User: The target is a probable 6-oxopurine nucleoside phosphorylase from Methanocella.

Target sequence: MPTLAVIGGTGIYEMAGISLIEKRLIATRYGEVKVSIYATGGEEFAFLPRHGEGHTCPPHKVNYRANIMALKGLGVERIIAVCSVGSLKREIMPGDLVLVDQFLDFTKSRPSTFFDDEAIHVDTTEPYCAEMRAVMGEVPTRGFRLHKKGTYVCVEGPRFETAAEIKMYAALGGDVVGMTGVPECVLAREVGMCYACVAVVTNYAAGISDKPLSHEEVIAEMKRMGASLQAYVVDCLMRVPPKVGCSCKKPAKPS

Starting binder sequence: HPRTPKEVLKVLDNPFVVIINTIRMEDGKETGTLDIQTVDGEPIPGYTPEELQALYEEMKRELLK

Here is the predicted structure of the unmutated complex.
Amino acid sequence: MPTLAVIGGTGIYEMAGISLIEKRLIATRYGEVKVSIYATGGEEFAFLPRHGEGHTCPPHKVNYRANIMALKGLGVERIIAVCSVGSLKREIMPGDLVLVDQFLDFTKSRPSTFFDDEAIHVDTTEPYCAEMRAVMGEVPTRGFRLHKKGTYVCVEGPRFETAAEIKMYAALGGDVVGMTGVPECVLAREVGMCYACVAVVTNYAAGISDKPLSHEEVIAEMKRMGASLQAYVVDCLMRVPPKVGCSCKKPAKPS
Amino acid sequence: HPRTPKEVLKVLDNPFVVIINTIRMEDGKETGTLDIQTVDGEPIPGYTPEELQALYEEMKRELLK
Repeated sequence: MPTLAVIGGTGIYEMAGISLIEKRLIATRYGEVKVSIYATGGEEFAFLPRHGEGHTCPPHKVNYRANIMALKGLGVERIIAVCSVGSLKREIMPGDLVLVDQFLDFTKSRPSTFFDDEAIHVDTTEPYCAEMRAVMGEVPTRGFRLHKKGTYVCVEGPRFETAAEIKMYAALGGDVVGMTGVPECVLAREVGMCYACVAVVTNYAAGISDKPLSHEEVIAEMKRMGASLQAYVVDCLMRVPPKVGCSCKKPAKPS
Repeated sequence: HPRTPKEVLKVLDNPFVVIINTIRMEDGKETGTLDIQTVDGEPIPGYTPEELQALYEEMKRELLK
């Protein structure tokens, strides 16, 4: 029974060259989810492609509640999420990795809580697991430049941001911008799972460089990073300890 | 009539229940098992183990069609 999971983003739909043990189809109140169980180095982990097999689900239509509930129901305790982002800062370059430690939520209409029928307010002061980030920050980087912290600006998408929006996000303290970090991390916190995010910088955001953005550029950059990125993620999986006493606890029910 | 996983989840009316269909690949063939689970192994309020077993058997019949 795996207690660790990887949520793969754009360009990451399987764990190539790693033993696939089984597939699970999980029905939840929020929808059905397919999860693959892989084994490497005597350990098992769950894998879930966020955008679905074949990348059929755009970022604003991803069923985040189904995905997180499915992993929780499998017994997953800790999630390593991988996502592609644009950089808001020239010193955070395409090809870099960022271990995200904060977010700014600019999403609009995504279902974002499991607690529709209760007055429960999860604490998100530190929305990413500090223990996981500390461990992952010391994993050998496989040739990547690794930034050990950064603020993820999450937008609704699916359009890319305007240059004016990018200036605003940077002025507000954003480091990277993407479309898939929220509510995923909040939902994980709501059910007491640890969550860490490896943000993969594929481009500068609009107006930071003089190049127009394209989805094709994102795909090409993810492909170039491919095997090295997967190896880094697997190294992180092998280093992250079991959940014992970290502060990533589900909220207490009101009495 | 036998119930599907979606229909069973509606009957249980509990957002923290999942139904897991485990599919293994052995020599290119699928094999499967079916489980009803709560998050963190908690009991499902208002249901006995016998009632849950009955729902499991209905659902298994539906999936084996």

All structures and binding outcomes here are computed predictions, not measurements.

Characterise the effect of mutating binder proline 15 to threonine on binding to the target.

Model: Predicted binding is essentially unaltered. Loop residue Pro15 rests against target Arg29, whereas threonine hydrogen-bonds to it and touches target Tyr30. The new contacts bring no clear advantage, so proline stays.

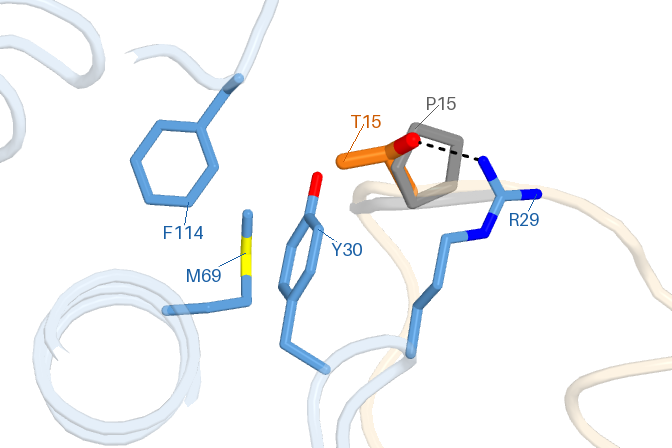
Proline 15 to threonine near target Arg29 and Tyr30, with the old side chain gray, the new one orange and target residues blue. Each close-up shows one of several predicted models, with close polar atoms joined by dashes; the discussion ignores those that don't recur across predictions.

User: Is complex formation favoured or disfavoured by methionine 59 to arginine?

Model: It is strongly favoured in the prediction. Met59, in the binder's second helix, has no steady target contact. Arginine lies against target Leu25 and forms a salt bridge with target Glu32, so its long hydrocarbon stem and positive tip probably both help. Elsewhere in the binder, Leu12 replaces Leu9 against target Ala27 and Thr28, Gln37 gains a hydrogen bond, and Asp13 loses its salt bridge to target Arg29. This mutant becomes the parent sequence.

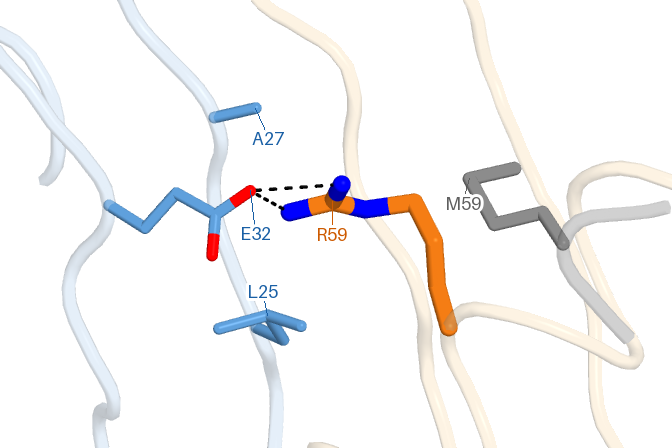
Methionine 59 to arginine near target Leu25 and Glu32, with the old binder laid onto the new pose.

User: Does glutamine 37 to tyrosine give stronger binding than the parent sequence?

Model: No, predicted binding weakens. Gln37, on the binder's second strand, hydrogen-bonds to the backbone of target Gly73. Tyrosine only grazes target Met1 and Gly73, and the lost bond may explain the decline. Glutamine stays.

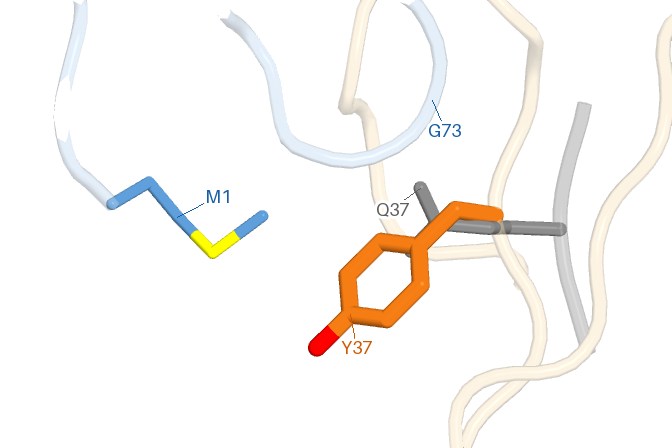
Glutamine 37 to tyrosine near target Met1 and Gly73.

User: How does asparagine 21 to leucine affect binding?

Model: Predicted binding improves. This position on the binder's first strand keeps its backbone hydrogen bond with target Leu25, and leucine adds side-chain contact with that residue. A nonpolar neighbour likely suits Leu25 better than an amide does. Leu21 joins the parent sequence.

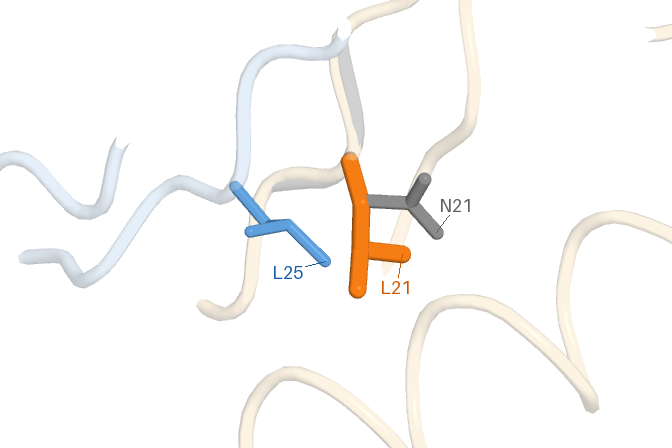
Asparagine 21 to leucine beside target Leu25.

User: Is the complex favoured or disfavoured by phenylalanine 16 to aspartate?

Model: It is predicted to be strongly favoured. Phe16, in a binder loop, nestles against target Met69, Phe114 and Phe115, while aspartate makes no steady contact. Binder Asp13, Pro15 and Val39 also lose interactions, so the contacts do not explain the gain. Asp16 is carried forward.

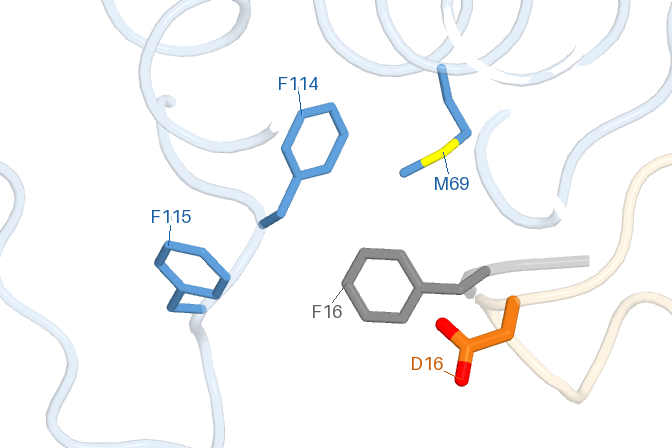
Phenylalanine 16 to aspartate near target Met69, Phe114 and Phe115.

User: Does aspartate 13 to glutamine strengthen binding?

Model: No, predicted binding about matches the parent sequence. Either side chain, in the binder's first helix, only brushes target Arg29, so the charge seems to matter little. Aspartate stays.

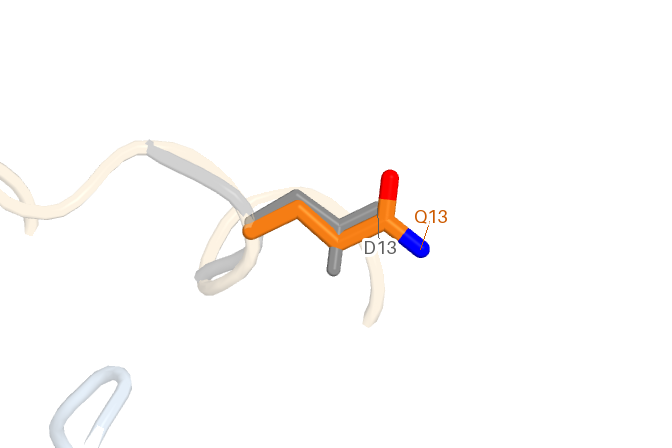
Aspartate 13 to glutamine, with no target residue close enough to draw.

User: Characterise the effect of threonine 22 to glutamine.

Model: Predicted binding suffers badly. Thr22, on the binder's first strand, sits against target Glu22 and Arg24. Glutamine hydrogen-bonds to Arg24 but leaves Glu22, and binder Met25 loses its backbone bond with target Ile21. The longer side chain may disturb the strand pairing, so threonine stays.

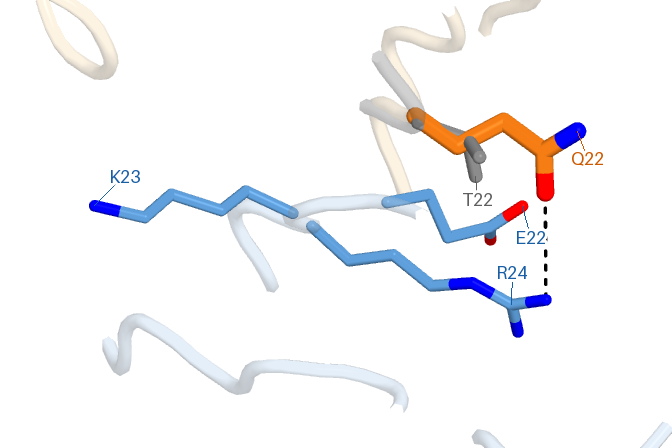
Threonine 22 to glutamine near target Glu22, Lys23 and Arg24.

User: Is complex formation favoured or disfavoured by isoleucine 19 to tyrosine?

Model: It is strongly disfavoured in the prediction. Tyrosine keeps this strand position's backbone bond with target Ala27, leans against that residue and hydrogen-bonds to target Glu32. However, binder Val18 slips from target Ile26 and Gly73 toward Thr28, and binder Leu21 loses side-chain contact with target Leu25. The ring probably displaces its neighbours. Isoleucine stays.

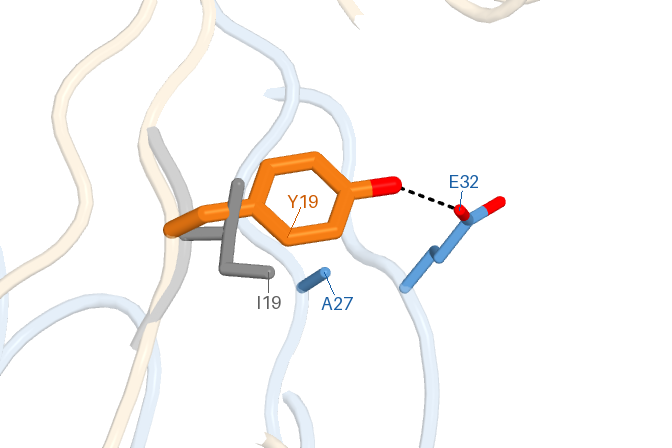
Isoleucine 19 to tyrosine near target Ala27 and Glu32.

User: Does leucine 63 to methionine bring stronger binding?

Model: No, modelled binding is about level with the parent sequence. Leu63, in the binder's second helix, contacts target Lys23, Leu25 and Lys34, and its backbone hydrogen-bonds to Lys34. Methionine keeps that bond while its side chain trades Lys34 for target Arg24. It appears an adequate substitute, but leucine stays.

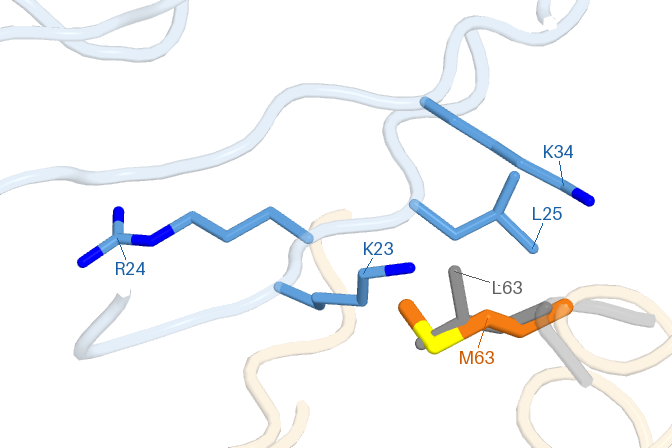
Leucine 63 to methionine among target Lys23, Arg24, Leu25 and Lys34.

User: What is the effect of leucine 63 to isoleucine?

Model: Predicted binding suffers. Isoleucine touches the same target residues as methionine but loses the backbone bond to Lys34, which binder Lys65 picks up. The bond between binder Met25 and target Ile21 also goes. Branching next to the backbone may suit this helix position poorly, and leucine is kept.

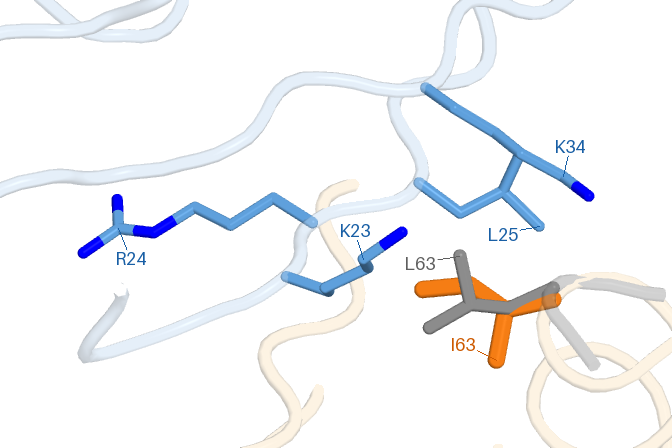
Leucine 63 to isoleucine among target Lys23, Arg24, Leu25 and Lys34.

User: Is the complex favoured or disfavoured by valine 17 to alanine?

Model: Neither; predicted formation is largely unaffected. Both side chains, on the binder's first strand, only skim target Ala27, Thr28 and Arg29, which may explain the tolerance. Valine stays.

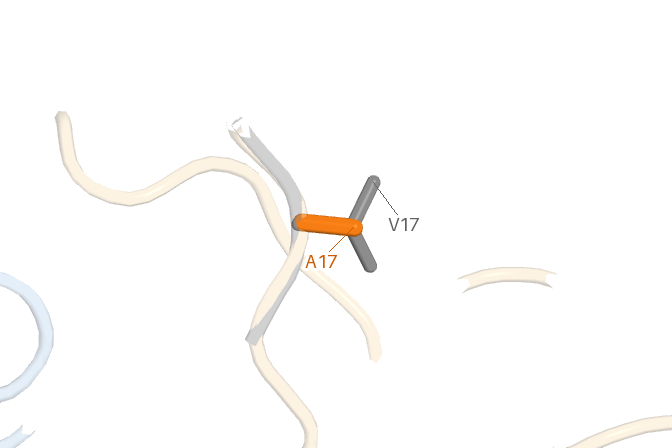
Valine 17 to alanine, with no target residue close enough to draw.

User: Does leucine 63 to glutamate bind more strongly than the parent sequence?

Model: No, predicted binding weakens sharply. The mutant cannot be placed reliably on the target, so its contacts are uncertain. Plausibly, a charge is a poor replacement for leucine's nonpolar contact with target Leu25, despite the nearby lysines. The mutation is dropped.

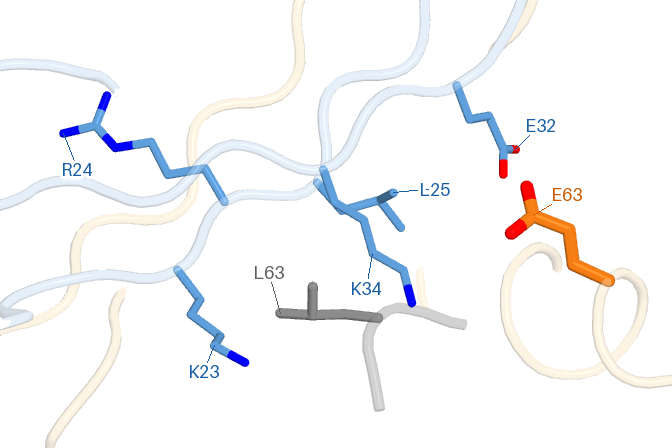
Leucine 63 to glutamate, laid onto the earlier design's pose near target Lys23, Leu25, Glu32 and Lys34.

User: Characterise the effect of threonine 22 to tryptophan.

Model: Predicted binding suffers greatly. Tryptophan stays against target Arg24 but swaps target Glu22 for Met1. As with glutamine, binder Met25 loses its bond with target Ile21, and here binder Leu63 also loses its bond to target Lys34. Both mutants suggest that larger side chains unsettle the pairing, so threonine remains.

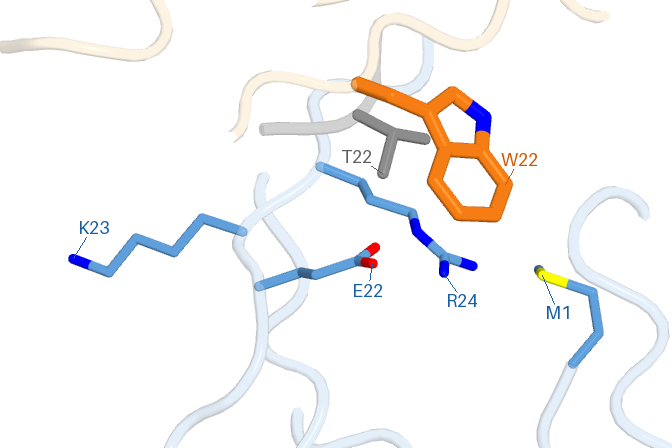
Threonine 22 to tryptophan near target Met1, Glu22 and Arg24.

User: Is complex formation favoured or disfavoured by valine 18 to glutamate?

Model: It is predicted to be strongly disfavoured. Val18, on the binder's first strand, fits against target Ile26 and Gly73. Glutamate leaves both for target Thr28, probably because the nonpolar patch offers its charge no partner. Valine stays.

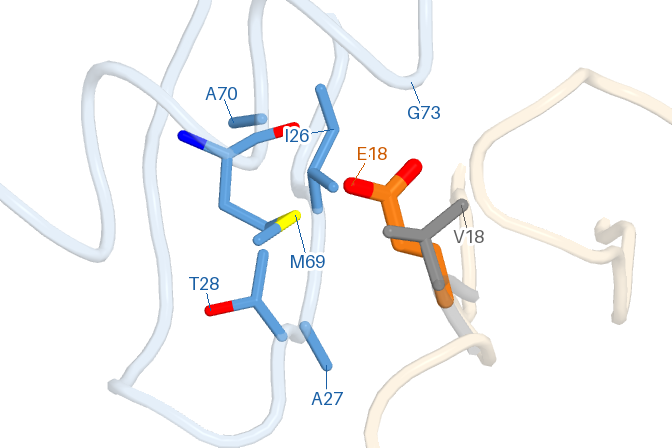
Valine 18 to glutamate near target Ile26, Thr28 and Gly73.

User: Does leucine 12 to phenylalanine strengthen binding?

Model: No, predicted binding is much weaker. Leu12, in the binder's first helix, meets target Ala27 and Thr28. Phenylalanine keeps both and adds target Arg29, so the contacts do not explain the loss, though the rigid ring may fit poorly. Leucine stays.

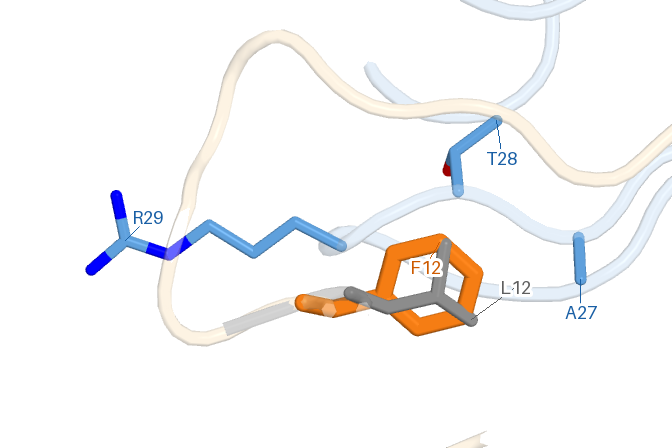
Leucine 12 to phenylalanine near target Ala27, Thr28 and Arg29.

User: How does isoleucine 19 to tryptophan affect binding?

Model: Predicted binding suffers badly. Tryptophan retains the backbone bond with target Ala27 and spreads over target Leu25, Ala27 and Glu32. Yet binder Val18 and Leu21 lose the same contacts as in the tyrosine mutant, again suggesting that a large ring crowds this position. Isoleucine remains.

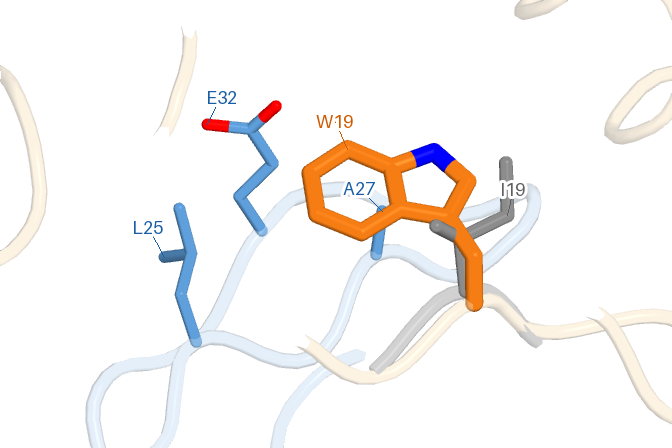
Isoleucine 19 to tryptophan near target Leu25, Ala27 and Glu32.

User: Is the complex favoured or disfavoured by lysine 65 to leucine?

Model: It is disfavoured in the prediction. At the binder's C-terminus, either residue makes only glancing contact with target Lys34, which leaves the decline unexplained. Lysine stays.

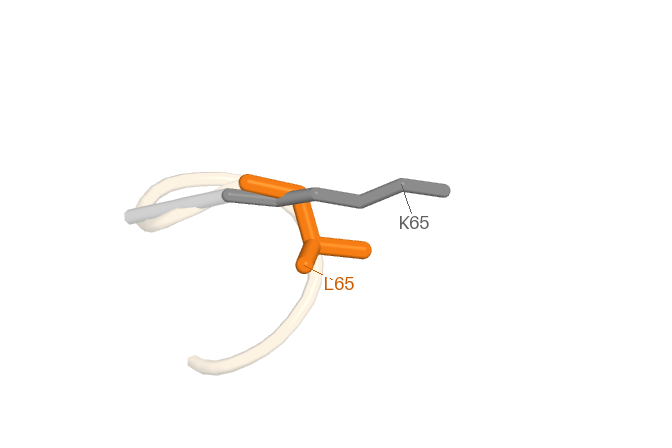
Lysine 65 to leucine, with no target residue close enough to draw.

User: Which design is best overall, and what does this target want from a binder?

Model: The best carries methionine 59 to arginine, asparagine 21 to leucine and phenylalanine 16 to aspartate. It is predicted to bind far better than the starting design, with a confidently modelled interface.

Its sequence is: HPRTPKEVLKVLDNPDVVIILTIRMEDGKETGTLDIQTVDGEPIPGYTPEELQALYEERKRELLK

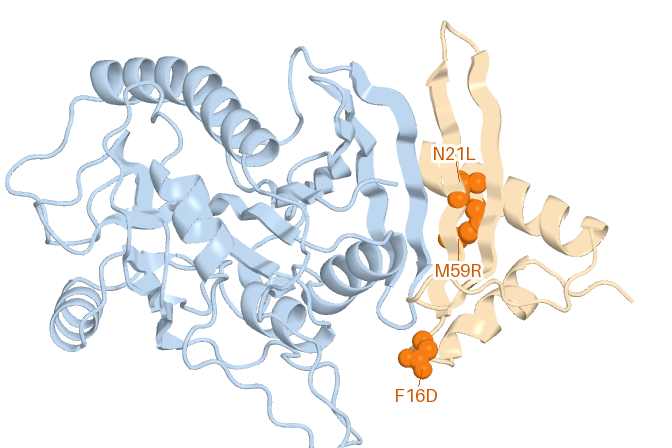
The whole final complex, with the target pale blue, the binder pale orange and side chains that differ from the start as orange spheres.

The predictions favour a binder strand paired along the target's, with backbone bonds from binder Ile19, Leu21, Ile23 and Met25 to target Ala27, Leu25, Lys23 and Ile21. Binder Val18 and Ile20 supply aliphatic side chains against target Ile26, and Leu12 covers target Ala27 and Thr28. Around target Leu25, the models favour leucine at binder position 21, leucine or methionine at 63, and arginine at 59, which also pairs with target Glu32. Binder Arg24 forms a salt bridge with target Glu22, and Gln37 bonds to the backbone of target Gly73.

In the binder, the predictions favour aspartate over phenylalanine at 16 and lysine over leucine at 65, for unclear reasons. They argue against aromatic rings at 12, 19 and 37, larger replacements for Thr22, glutamate at 18 or 63, and isoleucine at 63, and especially against adding contacts at the expense of the strand pairing or its neighbouring nonpolar fit.